The target is the transcription factor Pcc1 from Agaricomycetes.

Target sequence: MDSDWHTINIEIPFASNKHALIVKQVIEVDAELQPHAVKRELSVRDDKLIATFRTLTVRLARLTLNGFLENVDLVVRTIEVFGEGAEQKAS

Starting nanobody, numbered sequentially along its chain: QVQLQESGGGLVQAGGSLRLSCAASGTTYIIVTMGWYRQAPGKEREFVAAIDIILSATYADSVKGRFTISRDNAKNTVYLQMNSLKPEDTAVYYCAVAEVNLRRNDELLYWGQGTQVTVSS

This is the structural model for those sequences.
């Protein structure tokens, strides 16, 4: 709780609680690359992934948020690869 | 590169049981979902079951209540317990693995070579 840190709070809705939990668990496998400059807290409530980022600089906040959103999109697309009636597509 | 080793197929009489296994090795990526598809002669490959990293399972309607999928995250291995088998379950069963690399922003889908399951009446 450093007074000079920048805080971003974001809530991302998903199709289900299951999707939110999968995304949270996959993203949590990766350790934070700069743990003394970026703090990340993830939780799931209902169908939402709740993320709080605290960063030392505004530039880090922007980069961290963009990277997080890219990761969320990647995991969601990967979840959708499997399923009844799903087409077998590369990537 | 992920390598998938399937086992457990064979010939069984209707009403019998088989357990399929698929071990994934050689991965540095995060395995999001593992599962099984099957293909009978002259038919399109169809979804059977999948299990995700949080151990939540999804089944095709045709196998619900008879098949159980499970996953050992420590061994990167997925299992399909097939009970109350019917001649209609006869097919080549393919293991499938979907994984991601968050650092490379890559997703990949891998398939096994397939294992034959034959259910005689």
């Amino acid at each position: 709780m450093d007074s000079d840190w920048h805080t971003i709070n974001i809530e991302i809705p998903f199709a289900s609680n299951k999707h939110a939990l999968i995304v949270k668990q996959v993203i949590e496998v990766d350790a934070e690359l700069q743990p003394h400059a970026v703090k990340r807290e993830l939780s799931v409530r209902d169908d939402k992934l709740i993320a709080t980022f605290r960063t030392l600089t505004v530039r880090l906040a922007r980069l961290t948020l963009n990277g997080f959103l890219e990761n969320v999109d990647l995991v969601v697309r990967t979840i959708e690869v499997f399923g009844e009636g799903a087409e077998q597509k590369a990537s | 590169q992920v390598q998938l080793q399937e086992s457990g197929g064979g010939l069984v009489q209707a009403g019998g049981s088989l357990r399929l296994s698929c071990a994934a090795s050689g991965t540095t990526y995060i395995i999001v979902t593992m599962g099984w598809y099957r293909q009978a002669p002259g038919k399109e490959r169809e979804f059977v079951a999948a299990i995700d990293i949080i151990l939540s399972a999804t089944y095709a309607d045709s196998v619900k209540g008879r098949f159980t999928i499970s996953r050992d995250n420590a061994k990167n291995t997925v299992y399909l317990q097939m009970n109350s088998l019917k001649p209609e379950d006869t097919a080549v069963y393919y293991c499938a693995v979907a994984e991601v690399n968050l650092r490379r922003n890559d997703e990949l889908l891998y398939w096994g070579q397939g294992t034959q399951v034959t259910v005689s009446s």

Every structure and binding outcome here is a prediction from modeled complexes, not a measurement.

Q: Does the edit E to L at position 107, in the binder's CDR3, reduce its hold on the target?

A: No, the predicted hold becomes firmer, and this becomes the working design. E107 lay against target L74 and formed a salt bridge with R77, whereas leucine rests on T78. Binder Y37 gains a backbone hydrogen bond to target G83, while D52 loses its salt bridge to target K18. Nonpolar packing may be worth more here than the charge pairs.

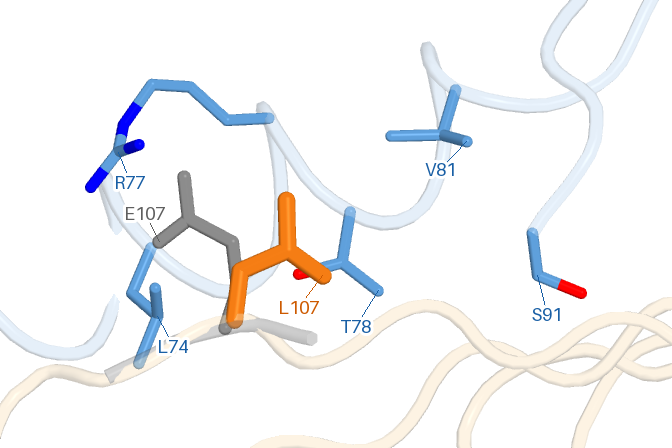
E to L at position 107 near target L74, R77 and T78, with the old side chain gray, the new one orange and target residues blue. Each close-up shows one of several predicted models, with close polar atoms joined by dashes; only those that persist from model to model count as bonds in the text.

Q: Are L to R at position 102 and R to Q at position 103, both in CDR3, likely to gain or lose affinity?

A: They are predicted to lose a great deal. L102 nestled among target V26, I27, D30 and N71, while R103 paired with D30 and touched L33. The variant cannot be placed reliably, and this round cannot divide the blame.

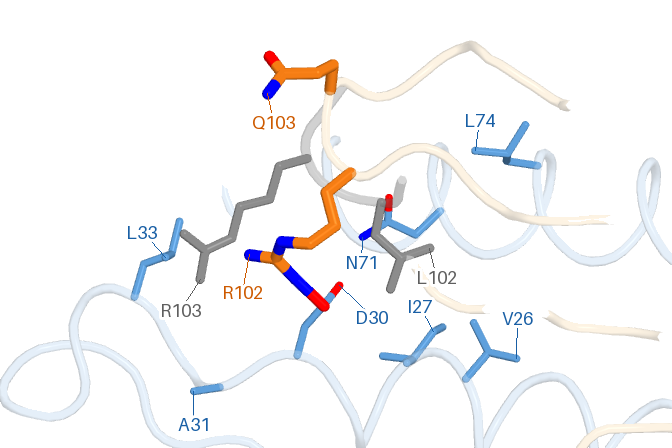
The edits at positions 102 and 103 near target V26, D30, L33 and N71.

Q: What verdict would you give A to Y at position 96, in CDR3?

A: Unfavorable; predicted binding goes down. Both side chains meet target F82, but with tyrosine present, binder Y37 loses F82 and its hydrogen bond to G83. The ring probably crowds a space that alanine leaves open.

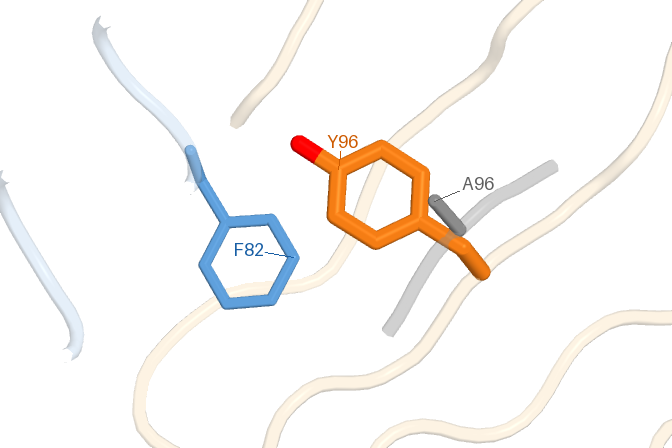
A to Y at position 96 beside target F82.

Q: What do we expect from S to P at position 56, in CDR2, with L to T at position 107?

A: Probably much diminished binding. S56 touched target K18 and L107 covered T78, but no dependable complex emerges for the variant. Proline restricts the backbone and threonine offers less nonpolar surface, so either could be responsible.

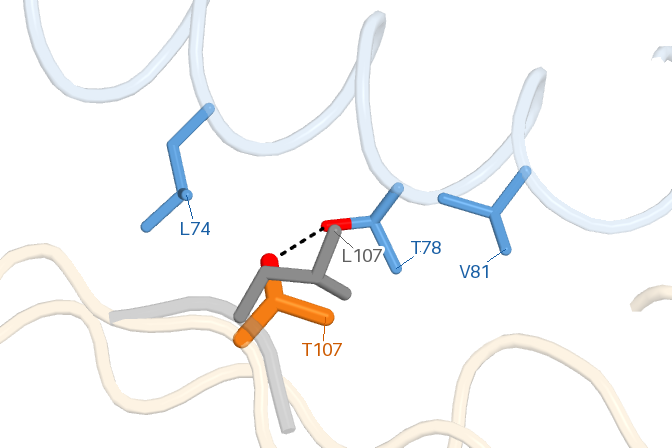
L to T at position 107 near target L74, T78 and V81.

Q: Does V to W at position 32, in CDR1, compromise recognition of the target?

A: Yes, predicted recognition suffers badly. Valine fitted against target V26 and T78, residues from separate helices. With tryptophan the binder finds no convincing placement, which suggests too little room for so large a ring.

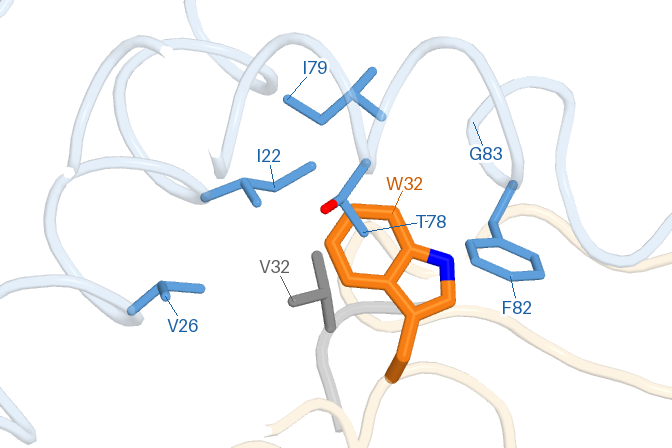
V to W at position 32 near target V26, T78 and F82.

Q: Do S to A at position 56 and L to N at position 102 leave binding intact?

A: No, they impair predicted binding. Alanine still touches target K18. Asparagine hydrogen-bonds to target D30 and the V26 backbone but gives up leucine's contact with I27, and binder I53 and I54 each lose some packing. The polar bonds may not repay the lost nonpolar contact, though the edit at 56 could also contribute.

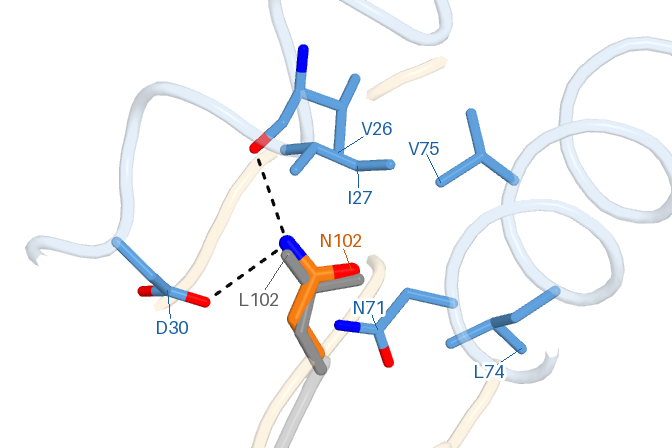
L to N at position 102 near target V26, I27, D30 and N71.

Q: Do D to A at position 52, in CDR2, and A to G at position 98, in CDR3, loosen the binder's grip?

A: Yes, the modeled grip is far weaker. Position 52 keeps its contact with target I22, although neighboring I53 loses its own. Glycine only grazes target F82, which A98 packed against. Losing that methyl group is a plausible cost, but neither edit is tested alone.

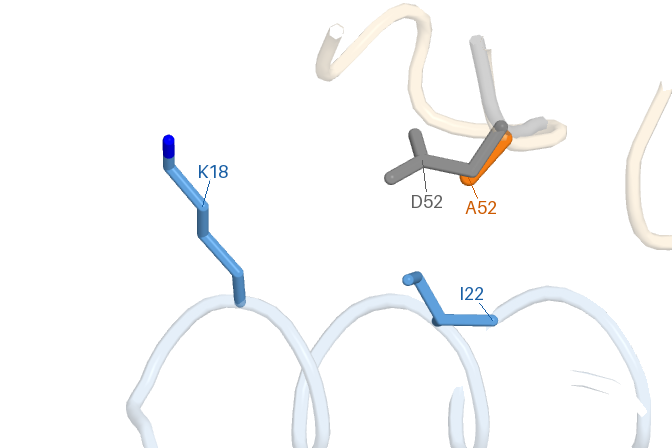
D to A at position 52 near target K18 and I22.

Q: Would T to L at position 33, in CDR1, with R to F at position 103 gain or lose affinity?

A: Likely neither; predicted affinity holds. Leucine keeps target F82 and reaches I79, while phenylalanine makes no lasting contact where arginine paired with target D30. Either that salt bridge is dispensable or gains elsewhere offset it. The working design stays as it is.

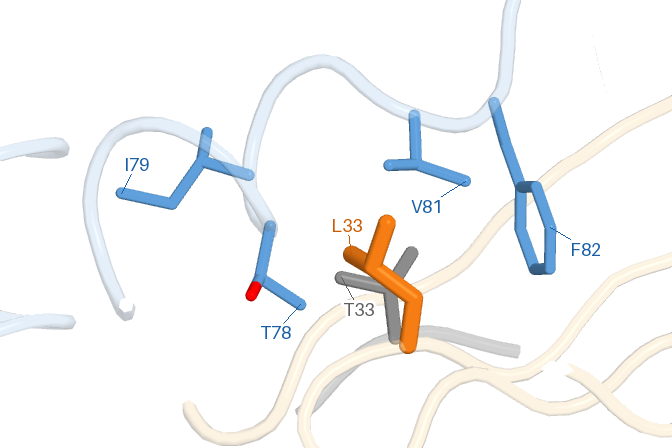
T to L at position 33 near target I79 and F82.

Q: How would you judge V to N at position 100, in CDR3?

A: Neutral; predicted binding is flat, and the edit is not kept. Asparagine retains valine's contacts with target L74 and T78 and adds a hydrogen bond to T78. That bond may just cover the cost of burying a polar group.

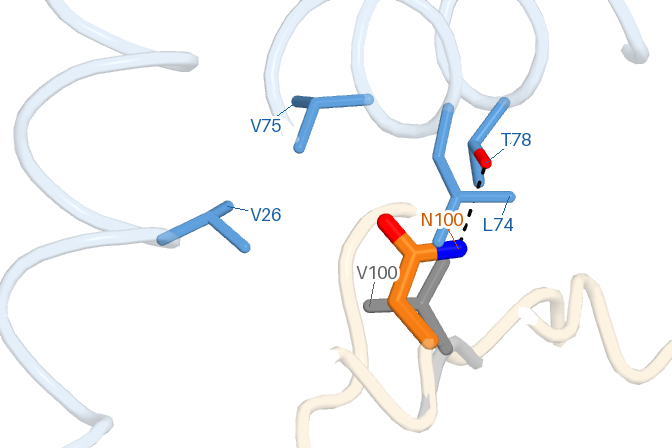
V to N at position 100 near target L74 and T78.

Q: What is the expected outcome of G to S at position 35, in CDR1, with I to E at position 53, in CDR2?

A: Probably far poorer binding. G35 only brushed target F82, while I53 sat against I22, Q25 and V26. The variant has no trustworthy binding position. A charge on that largely nonpolar patch is a natural suspect, but serine might also crowd F82.

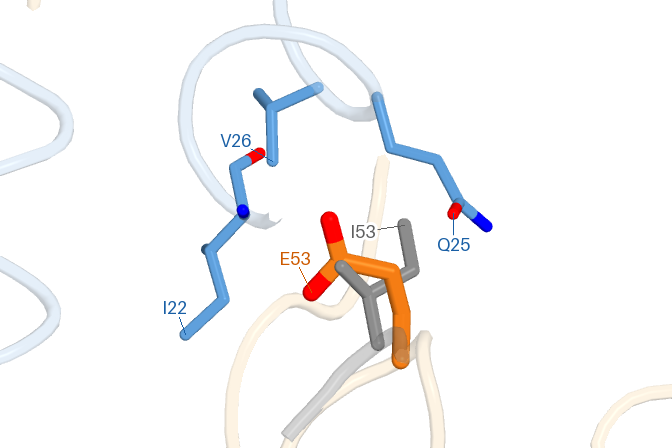
I to E at position 53 near target I22, Q25 and V26, with the variant laid onto the earlier design's pose.

Q: Do T to I at position 33 and D to E at position 106, in CDR3, compromise recognition?

A: No, predicted recognition improves, and both edits join the working design. Isoleucine packs against target F82 as threonine did, and glutamate skims L74 as aspartate did. The contacts do not explain the gain, and neither edit can claim it alone.

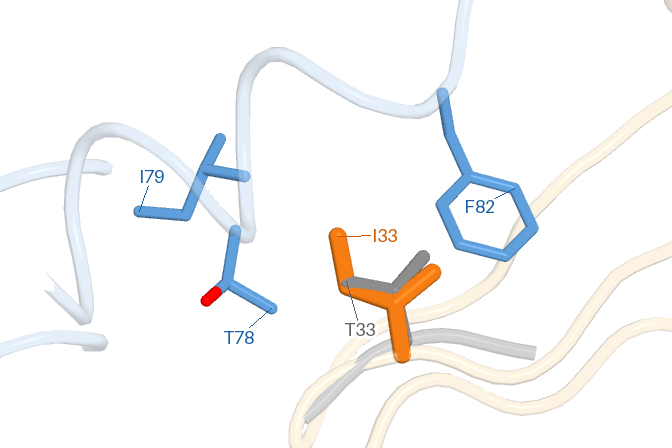
T to I at position 33 near target T78, I79 and F82.

Q: Does A to V at position 98 leave binding intact?

A: No, predicted binding falls sharply. Valine touches target T78 and V81 as well as F82, but binder L109 loses V81, so the extra bulk may disturb a close fit. Together with the earlier glycine variant, this suggests that alanine is about the size that fits.

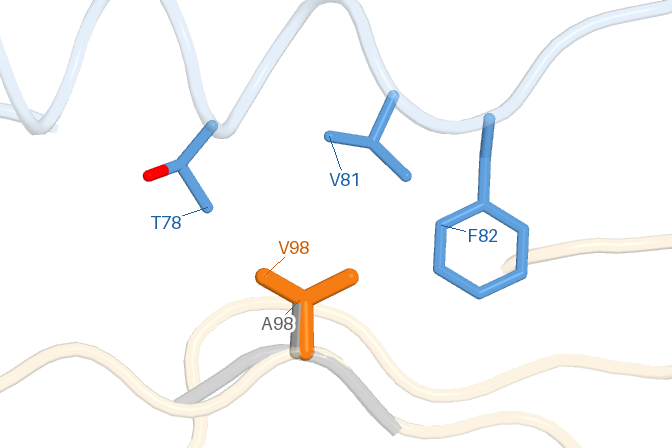
A to V at position 98 near target T78, V81 and F82.

Q: Does I to A at position 33 reduce the hold on the target?

A: No, the predicted hold is about the same, and isoleucine stays. Alanine still reaches target F82, though binder S56 loses a hydrogen bond to target K18. Position 33 apparently does not need a large side chain.

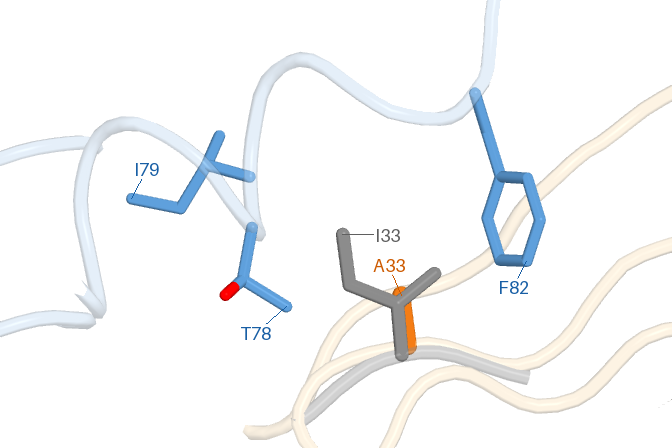
I to A at position 33 near target I79 and F82.

Q: Which way does affinity move with I to V at position 54, in CDR2, and N to G at position 105, in CDR3?

A: It is predicted to fall. The shorter valine keeps target L21, I22 and Q25 but no longer reaches K18. N105 lightly touched target E70, N71, L74 and R77, whereas glycine grazes only L74. Either lost reach or a more flexible loop could account for the drop.

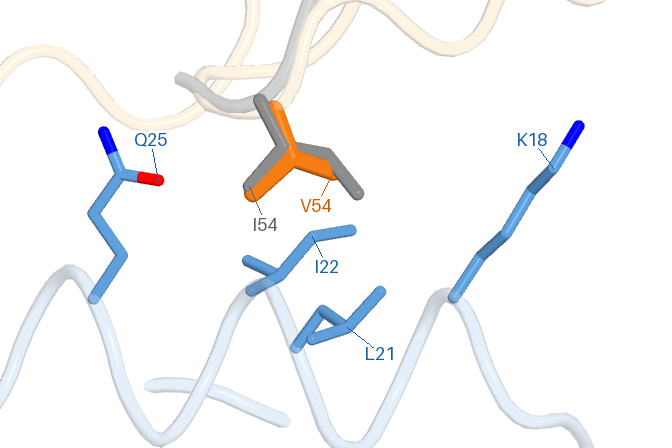
I to V at position 54 near target K18, L21, I22 and Q25.

Q: What is your verdict on N to T at position 105 with E to V at position 106?

A: Strongly unfavorable; computed binding goes far down. Both positions have only glancing contact with the target, around L74, before and after, and binder L109 loses target V81. These shifts hardly explain so large a loss. Perhaps the branched side chains alter the shape of CDR3.

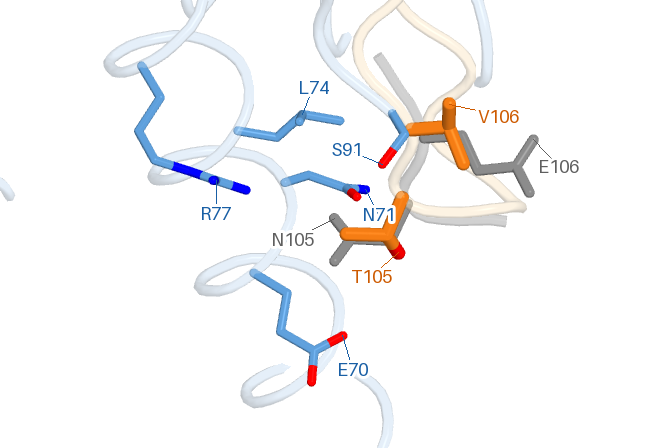
The edits at positions 105 and 106 near target E70, N71, L74 and R77.

Q: What should we expect from L to R at position 102 on its own?

A: Probably much weaker binding. Arginine forms a salt bridge with target D30 and a hydrogen bond to the I27 backbone, but it loses leucine's packing on V26 and brings its positive charge close to target R40. Repulsion and lost nonpolar contact may outweigh the new bonds.

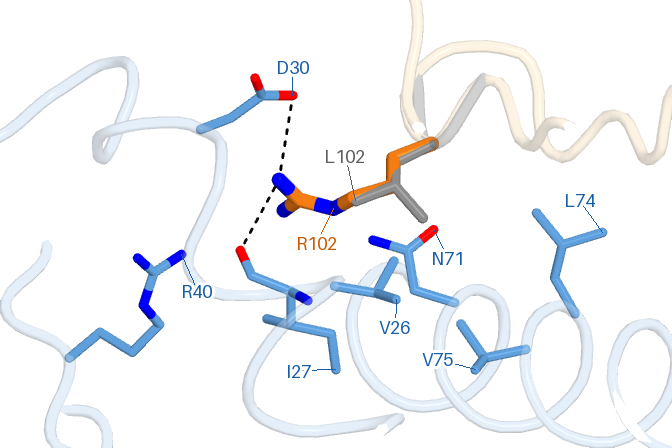
L to R at position 102 near target V26, I27, D30 and R40.

Q: Does A to L at position 57, in CDR2, compromise recognition?

A: No, predicted recognition is essentially unaffected, and the edit is set aside. Neither side chain makes steady contact with the target, so the added nonpolar surface seems to have nothing to meet.

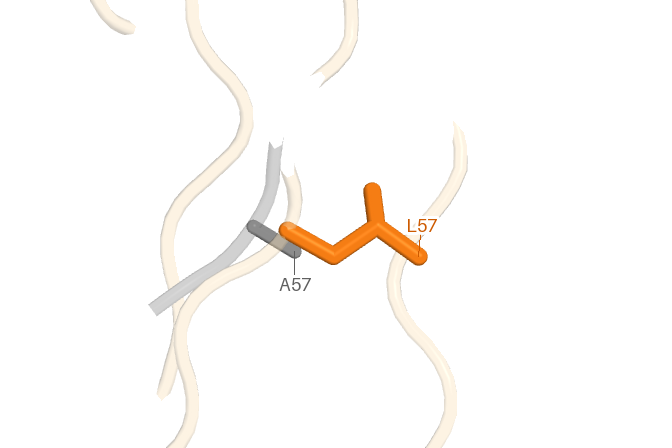
A to L at position 57, with no target residue close enough to be drawn.

Q: Does L to D at position 102 leave binding intact?

A: No, predicted binding is severely impaired, with no reliable complex. Aspartate would bring a negative charge beside target D30, where leucine also packed against V26 and N71. Since variants with arginine and asparagine fare poorly too, the shared problem is probably the loss of a nonpolar side chain.

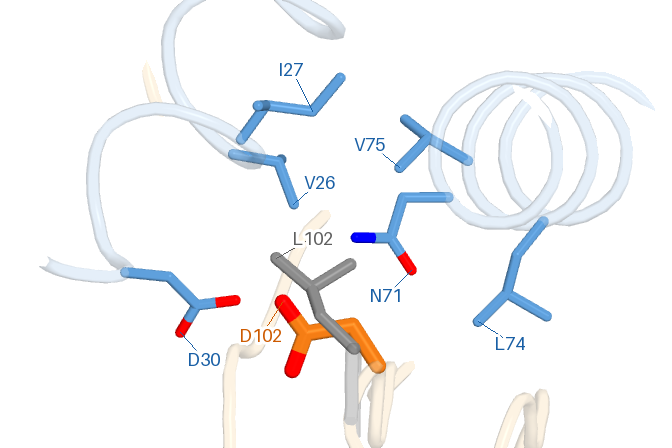
L to D at position 102 near target V26, D30 and N71.

Q: Do I to T at position 30, in CDR1, and N to G at position 105 weaken the hold?

A: Yes, the predicted hold is reduced. Threonine keeps target V26 but loses V29, and glycine again gives up N105's light contacts, except with target L74. Both rounds containing this glycine lose ground, so it may contribute, though it is never tested alone.

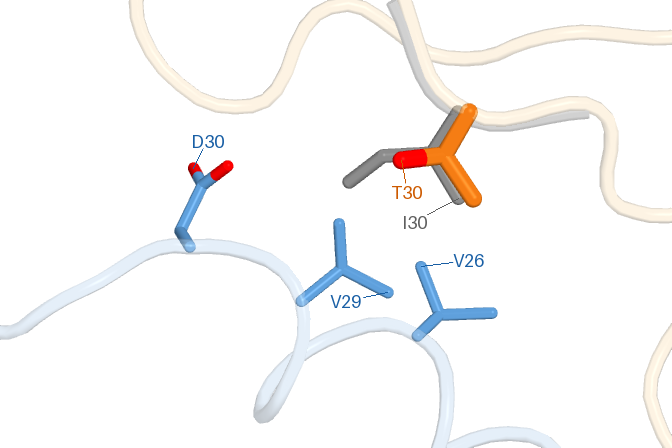
I to T at position 30 near target V26 and V29.

The best design overall carries E to L at position 107, T to I at position 33 and D to E at position 106. It is predicted to bind far better than the starting nanobody, with moderate confidence in the modeled interface.

Its sequence: QVQLQESGGGLVQAGGSLRLSCAASGTTYIIVIMGWYRQAPGKEREFVAAIDIILSATYADSVKGRFTISRDNAKNTVYLQMNSLKPEDTAVYYCAVAEVNLRRNELLLYWGQGTQVTVSS

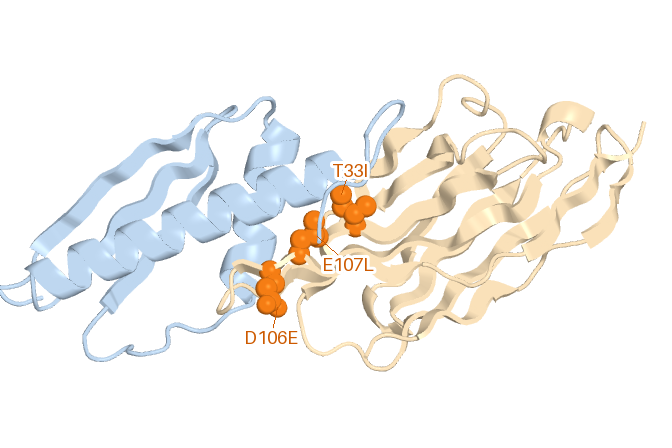
The whole final complex, with the target pale blue, the binder pale orange and side chains that differ from the start as orange spheres.

What, then, does this target want? The predictions favor closely fitted nonpolar side chains along its helices: binder I30, V32, I53 and I54 over the stretch from target K18 to V29, L102 against V26 and N71, and L107 on T78. Target F82 is surrounded by binder I33, Y37, F47, A50, A96, A98 and L109, and alanine is favored at 96 and 98. Positions 33, 57 and 100 tolerate the changes tried, while paired edits suggest keeping N105.

The predictions argue against extra bulk at 32, 96 and 98, and against charge at 102. A new hydrogen bond or salt bridge is not enough reason to give up nonpolar packing that already fits.